Target, a ubiquitin-like domain-containing protein from a marine sediment metagenome: MAGQPMKVTVDSNMSIYGVFQPPIDIELQEPENTLRGLLKGLSDLCKSVDFISRGEIGSDIQKVLVNDEESYSLDNALHDGDKVTVVVEMAPLGGG

Starting antibody Fv: VH: QVQLQQSGAELVKPGASVKLSCKASGYSSFKAGAYWVKQRPGQGLEWIGEIITLLNSINFNEKFKSKATLTVDKSSSTAYMQLSSLTSEDSAVYYCTRGGSLDYWGQGTLVTVSA VL: DIQMTQSPASLSVSVGETVTITCRASENIYNALAWYQQKQGKSPQLLVYAASKLEDGVPSRFSGSGSGTQYSLKINSLQSEDFGSYYCQHQYNRPWTFGGGTKLEIK

Predicted structure:
């Protein structure tokens, strides 16, 4: 049984070519309404940035903020209206 | 593990419409969505457009914007493309794909438009 | 729209040889380039993404390189299963466009 779709706003210091211009809304559903689920979704959209790999936050990520607080709690639930900021290391691919 | 099963071949008359389906196994609903590609016999590949559930967005190659309609049934992990006002130019194999680098491809659906 | 010019259109080679296929984009695509292999009667399969990154399960004899507007796919020590058609595609902006393809045939 799929849960109610929920939206989180994703911001970043970069645009990802052909994928998104931050800030954007990302739709998530249970059980993937988590930071892990969000990062896996971003990885599916854009393989050129290592958002998450082998269960760990990817090597291209400098830091992650959830509602302006640094967070690495990959499996805690995100809620409708949460803001997630993904700070990417310099020189990523895409439209900047 | 990800498999995309596309609907069977279509033989249709000019002016008709056809609705093609693409069912994913092993995908969660948050990864649902599809990219669609056309290949005419003996020809190269053409990007038709995309429906991306994660971004709640639909984008088309302008060439196909009035030809194709894209939808997704999230509960069944099935993407659909309807092609309207068919002409002989629409005779081709149509692929669905998943992943932002076109990582996974269905087997293709042959559409033949014959008078 | 960004045009992708792929060369050669066809190539006849023997097993064990090294092959290079090239793609030129009409403007900078910032390494947003993928390579696909399509064997006769089959769907395309991803080989390389982001110009140089090898998809999981693709043999290491395949490699991608390039930057800016010039990109290449190299196949070292060609195997019999490598024959088929190869396509580049840019993923920099919309619409995404493919190169015209390269048919790799056994000599």
């Amino acid at each position: 049984m799929a849960g109610q779709p929920m939206k989180v706003t994703v911001d970043s210091n970069m645009s990802i070519y052909g994928v998104f211009q931050p800030p954007i809304d990302i739709e998530l559903q249970e059980p993937e309404n988590t930071l892990r689920g969000l990062l896996k979704g971003l990885s599916d959209l854009c393989k050129s940035v290592d958002f998450i790999s082998r269960g760990e936050i990817g090597s291209d990520i400098q830091k992650v903020l959830v509602n302006d607080e640094e967070s690495y709690s990959l499996d805690n639930a995100l809620h409708d209206g949460d803001k997630v900021t993904v700070v990417v290391e310099m020189a990523p691919l895409g439209g900047g | 593990q990800v498999q995309l099963q596309q609907s069977g071949a279509e033989l249709v008359k000019p002016g008709a419409s056809v609705k093609l389906s693409c069912k994913a196994s092993g995908y969660s609903s948050f990864k649902a969505g599809a990219y669609w590609v056309k290949q005419r016999p003996g020809q190269g590949l053409e990007w038709i457009g995309e429906i991306i559930t994660l971004l709640n967005s639909i984008n088309f190659n302008e060439k196909f914007k009035s030809k194709a309609t894209l939808t997704v049934d999230k509960s069944s992990s099935t993407a659909y493309m309807q092609l309207s006002s068919l002409t002989s130019e629409d005779s081709a194999v149509y692929y669905c794909t998943r992943g932002g680098s076109l990582d996974y491809w269905g087997q293709g659906t042959l559409v033949t438009v014959s008078a | 729209d960004i045009q992708m010019t792929q060369s050669p259109a066809s190539l006849s080679v023997s097993v064990g040889e090294t092959v290079t296929i090239t793609c030129r984009a009409s403007e900078n695509i910032y390494n947003a380039l993928a390579w696909y292999q399509q064997k006769q009667g089959k769907s395309p399969q991803l080989l390389v993404y982001a110009a140089s990154k090898l998809e999981d399960g693709v043999p290491s004899r395949f490699s991608g390189s390039g930057s800016g507007t010039q990109y290449s796919l190299k196949i070292n020590s060609l195997q019999s299963e490598d024959f088929g058609s190869y396509y580049c595609q840019h993923q920099y902006n919309r619409p995404w466009t493919f190169g015209g393809g390269t048919k790799l045939e056994i000599k």

The site comprised a target helix bearing G41, D44 and L45, a neighbouring strand bearing I26 and E27, and loops containing Y17, G18, E32, K47 and S48. The heavy chain (HC) mainly engaged the helix and strand, while the light chain (LC) met Y17, G18, K47 and S48. Numbering is sequential along each chain, and binder positions are marked HC or LC. All structures and binding changes were computed, not measured in the lab.

## Mutant 1

The binder was modified through HC L55S, and its predicted affinity fell sharply. This CDR-H2 leucine had rested against target L45; with serine, no reliable pose emerged. A small polar side chain presumably could not replace that hydrophobic contact. The starting design was kept.

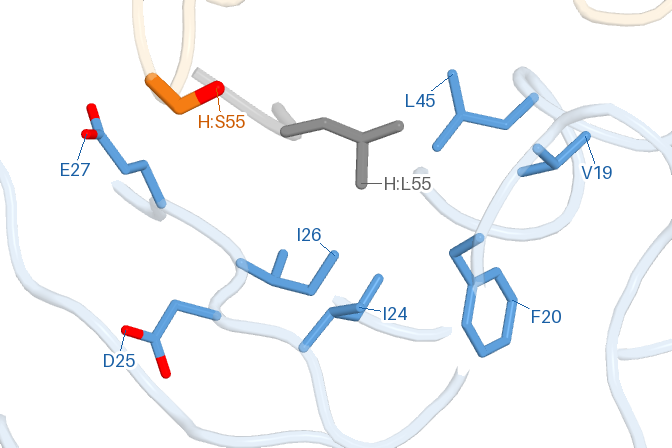
HC L55S (old side chain gray, new orange), laid onto the earlier pose near target I26, E27 and L45 (blue). Only one of the repeated predictions is pictured each time, with dashes for its possible hydrogen bonds; the text goes by what most predictions agree on, which may be fewer bonds.

## Mutant 2

What LC Y30K and LC A50G did to predicted binding was leave it about as it was. Both original residues had only grazed the target. The lysine packed against target Y17, while the glycine made no lasting contact. Neither mutation was retained.

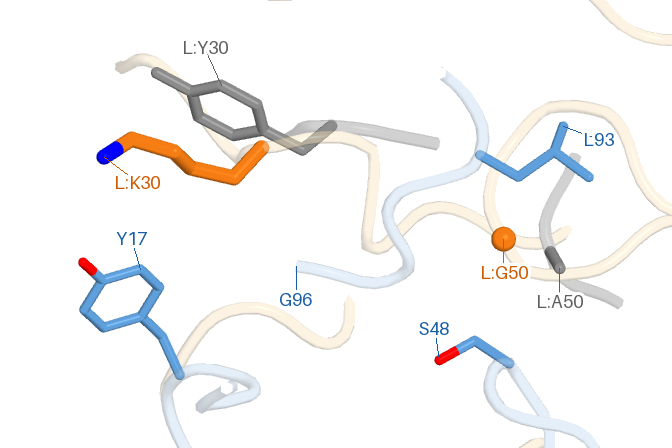
LC Y30K and A50G with target Y17, S48 and L93.

## Mutant 3

The binder with HC D103E and LC Y30F was a stronger predicted hit than the running best, and replaced it. In CDR-L1, phenylalanine packed against target Y17, whereas tyrosine had merely brushed target L93. In CDR-H3, glutamate gave up the aspartate's packing and salt bridge with target K47 and sat near the like charge of target D44. The aromatic contact seemed the likelier benefit, but neither mutation was tested alone.

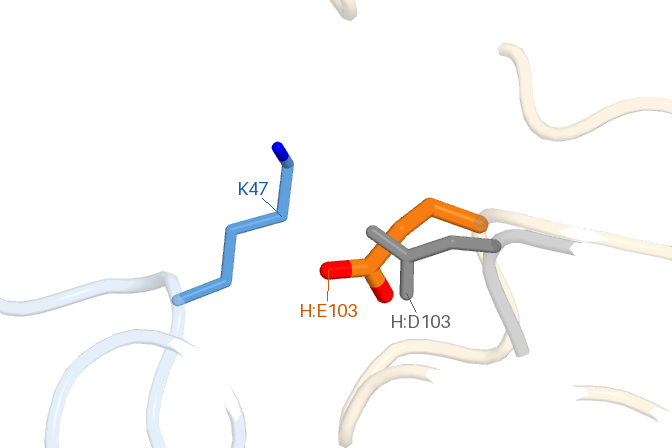
HC D103E with target K47.

## Mutant 4

Per the model, HC F30K with LC Y49I probably lowered affinity greatly. HC F30 had lain against target L28 and E32, and the framework residue LC Y49 against target K47. The mutant could not be placed with confidence and was discarded. Losing either ring's packing surface might have been responsible.

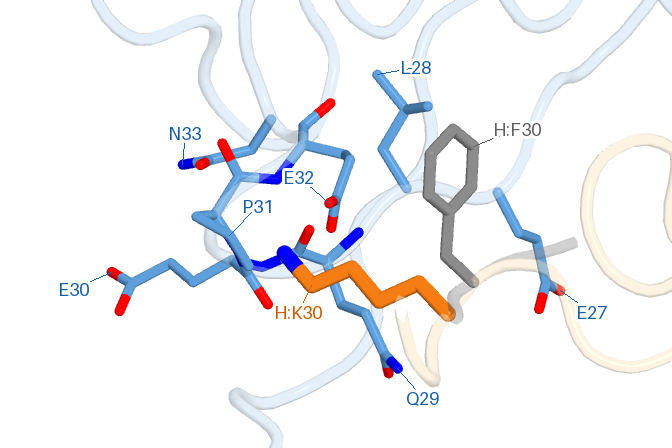
HC F30K, laid onto the earlier pose near target L28 and E32.

## Mutant 5

Model output for HC L55Y with HC G100I indicated severely impaired binding. The leucine had contacted target L45, and the CDR-H3 glycine had shared a backbone hydrogen bond with target D44. No dependable pose remained. Either larger side chain may have crowded the helix, and both mutations were dropped.

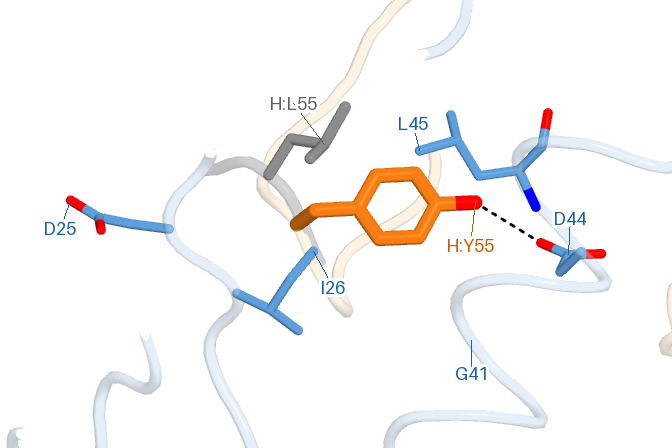
HC L55Y with target I26, G41, D44 and L45.

## Mutant 6

LC Y49E and LC Y92V were introduced, and computed affinity dropped steeply. LC Y49 had packed against target K47; LC Y92 had packed against target Y17 and bonded to the G18 backbone. Although glutamate could in principle pair with lysine, the mutant had no convincing pose in which to assess either change. The running best stood.

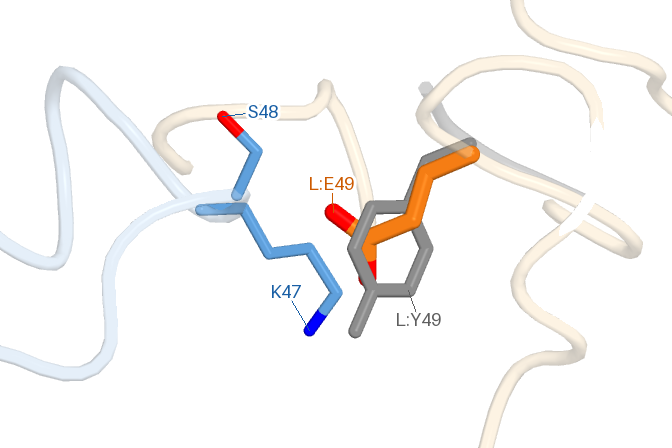
LC Y49E, laid onto the earlier pose near target K47 and S48.

## Mutant 7

The effect of HC S29P and HC L55F on modelled binding was to weaken it greatly. HC S29 had lacked a stable target contact, whereas HC L55 had leaned on target L45. The mutant's placement was uncertain, and it was set aside. Proline may have distorted CDR-H1, but the similar results with serine and tyrosine at HC 55 suggested a need for leucine's shape.

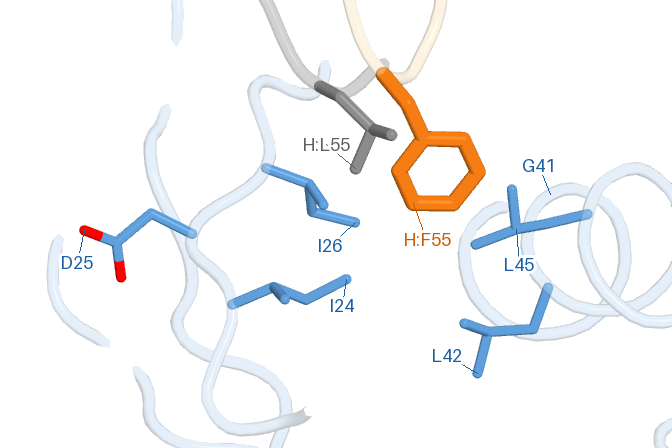
HC L55F with target I24, I26, L42 and L45.

## Mutant 8

With LC Y92G, the binder was a stronger predicted hit and became the running best. This CDR-L3 position lost its packing against target Y17 and its backbone hydrogen bond with G18, retaining only glancing contact. In exchange, LC A32 and LC N93 packed against target Y17, and LC N93 added a backbone hydrogen bond to it. Removing the bulky ring apparently let its neighbours close in.

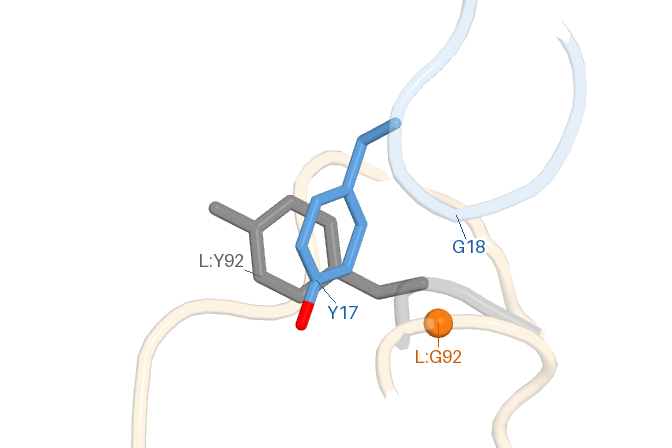
LC Y92G with target Y17 and G18.

## Mutant 9

According to the model, LC N93L probably did not alter affinity appreciably. Leucine preserved the packing against target Y17 but not the backbone hydrogen bond. Either that bond contributed little or the added hydrophobic surface compensated. Asparagine was retained.

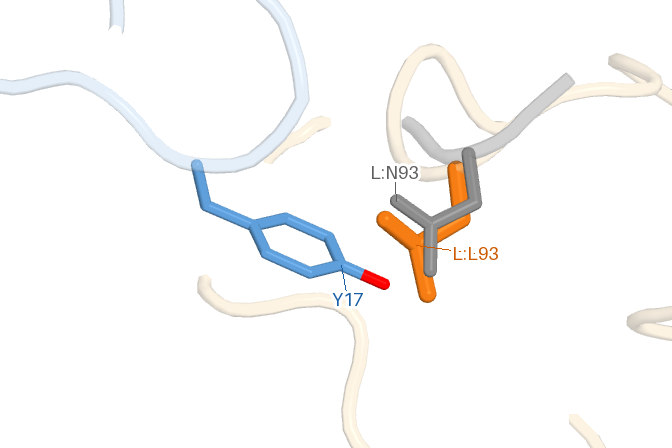
LC N93L with target Y17.

## Mutant 10

For HC I52V with LC G92L, the model returned greatly impaired binding. At HC 52, valine skimmed target L45 just as isoleucine had. The new leucine packed against target Y17, but LC A32 and LC N93 lost their contacts with that residue. This suggested that a side chain at LC 92 displaced more useful interactions. Neither mutation was kept.

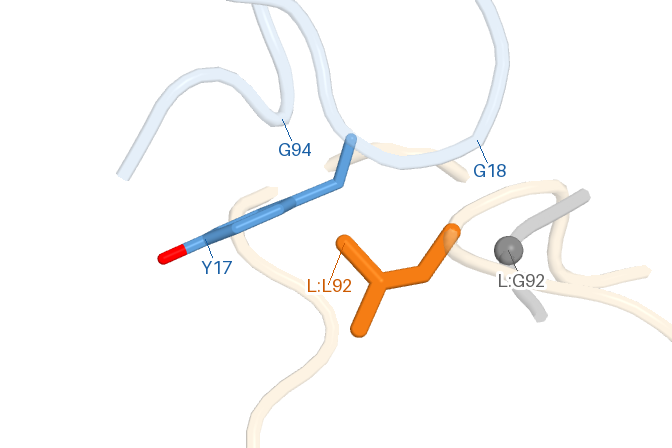
LC G92L with target Y17, G18 and G94.

## Mutant 11

The binder was altered through HC Y27F and LC G92L, and its expected affinity fell far below that of the running best, which was kept. Lacking a hydroxyl, HC F27 lost the hydrogen bond to target D44, although HC R98 gained a salt bridge there. LC L92 packed against target Y17 and restored the backbone bond with G18, yet the LC A32 and LC N93 contacts vanished again. The repetition implicated LC G92L without isolating it.

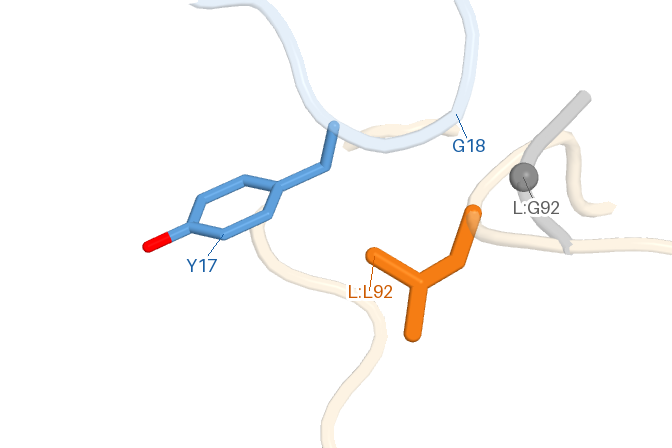
LC G92L with target Y17 and G18.

## Mutant 12

What HC L54Y did to predicted binding was weaken it. Leucine had nestled among target I26, G41 and L45, with a backbone hydrogen bond to E27. In an altered pose, tyrosine instead lay against target K40 and G41 and hydrogen-bonded to D44. Its hydroxyl was probably ill-suited to the nonpolar groove between strand and helix. The mutation was not adopted.

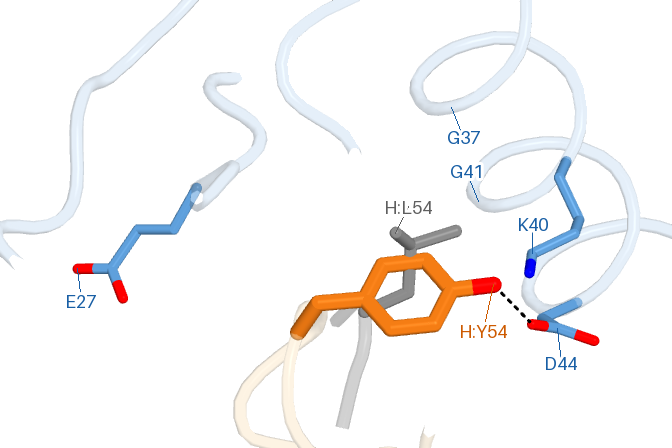
HC L54Y near target K40, G41 and D44, with the old binder laid onto the new pose.

## Mutant 13

The binder carrying HC T53K and HC L54F was a stronger modelled hit than the running best, and both mutations were carried forward. Phenylalanine kept the leucine's contacts and also reached target L28, L38 and L42, while HC I52 settled against target L45. At HC 53, lysine only grazed target E27, as threonine had. Fuller occupation of the hydrophobic groove was the plausible explanation, although the mutations were not separated.

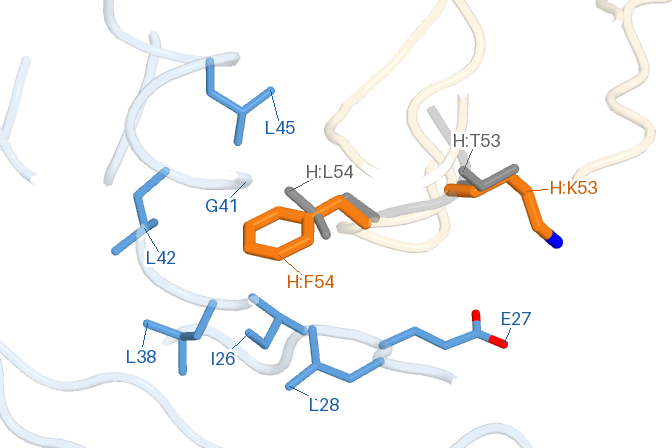
HC L54F and T53K with target I26, E27, L28, L38, L42 and L45.

## Mutant 14

Per the model, HC F54Y with LC N93F probably reduced affinity by a wide margin. The pose changed: tyrosine abandoned the groove's aliphatic residues to pack and hydrogen-bond with target G41 and D44. LC F93 lay against target G18 and V19 instead of Y17. The shift echoed HC L54Y, again suggesting that the groove disfavoured a hydroxyl, though the LC mutation may have contributed. Both were discarded.

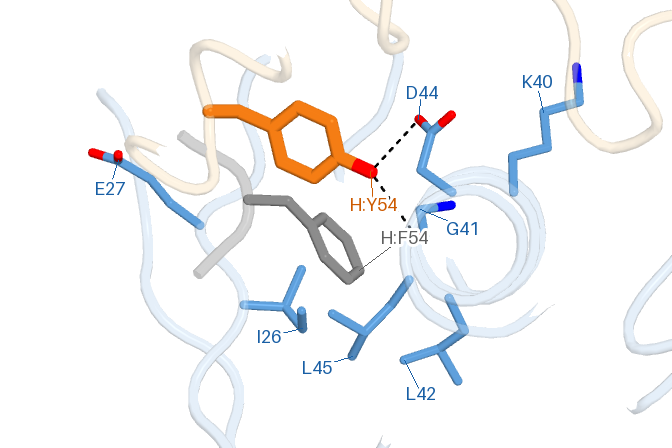
HC F54Y with target I26, G41, D44 and L45.

## Mutant 15

Model output for HC K31H with LC Q91Y showed essentially unaltered binding. Both positions touched the target only lightly before and after, HC 31 near the helix and LC 91 near target G18. Elsewhere, HC K74 gained a hydrogen bond to target Q29 and HC A32 lost its packing against target L45, changes that may have offset each other. The running best was unchanged.

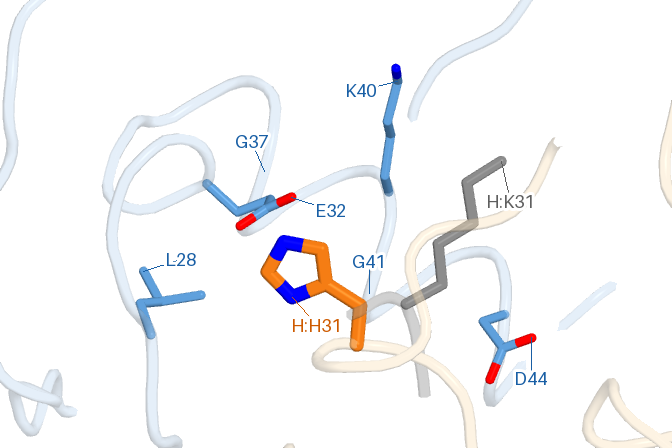
HC K31H with target L28, E32, K40, G41 and D44.

## Final design and target preferences

The best design overall was mutant 13: VH: QVQLQQSGAELVKPGASVKLSCKASGYSSFKAGAYWVKQRPGQGLEWIGEIIKFLNSINFNEKFKSKATLTVDKSSSTAYMQLSSLTSEDSAVYYCTRGGSLEYWGQGTLVTVSA VL: DIQMTQSPASLSVSVGETVTITCRASENIFNALAWYQQKQGKSPQLLVYAASKLEDGVPSRFSGSGSGTQYSLKINSLQSEDFGSYYCQHQGNRPWTFGGGTKLEIK

It combined HC T53K, L54F and D103E with LC Y30F and Y92G. Its interface was confidently modelled, and its predicted binding far exceeded that of the starting design.

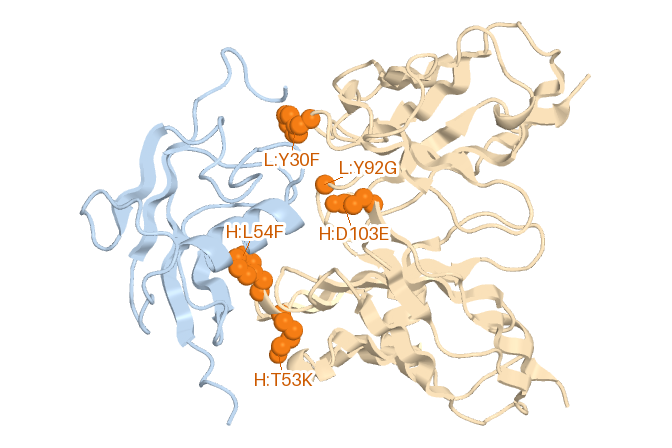
The final complex, with the target pale blue, the binder pale orange and side chains differing from the start as orange spheres.

The predictions favoured a hydrophobic CDR-H2 at the target's strand and helix: phenylalanine at HC 54 in the groove, with isoleucine at HC 52 and leucine at HC 55 against target L45. Target D44 was held by hydrogen bonds from HC Y27 and the backbones of HC A32 and HC G100. Around target Y17, they favoured glycine at LC 92, apparently leaving room for LC A32 and LC N93 alongside the aromatic LC F30. Target K47 and S48 were met by the ring of LC Y49, the acidic LC E55 and the hydrogen-bonding LC K53.

The clearest changes to avoid, on these predictions, were tyrosine at HC 54, serine at HC 55 and a bulky side chain at LC 92. Aromatics at HC 55 and replacements of HC Y27, HC F30, HC G100 or LC Y49 were also disfavoured, but only on the evidence of paired mutations.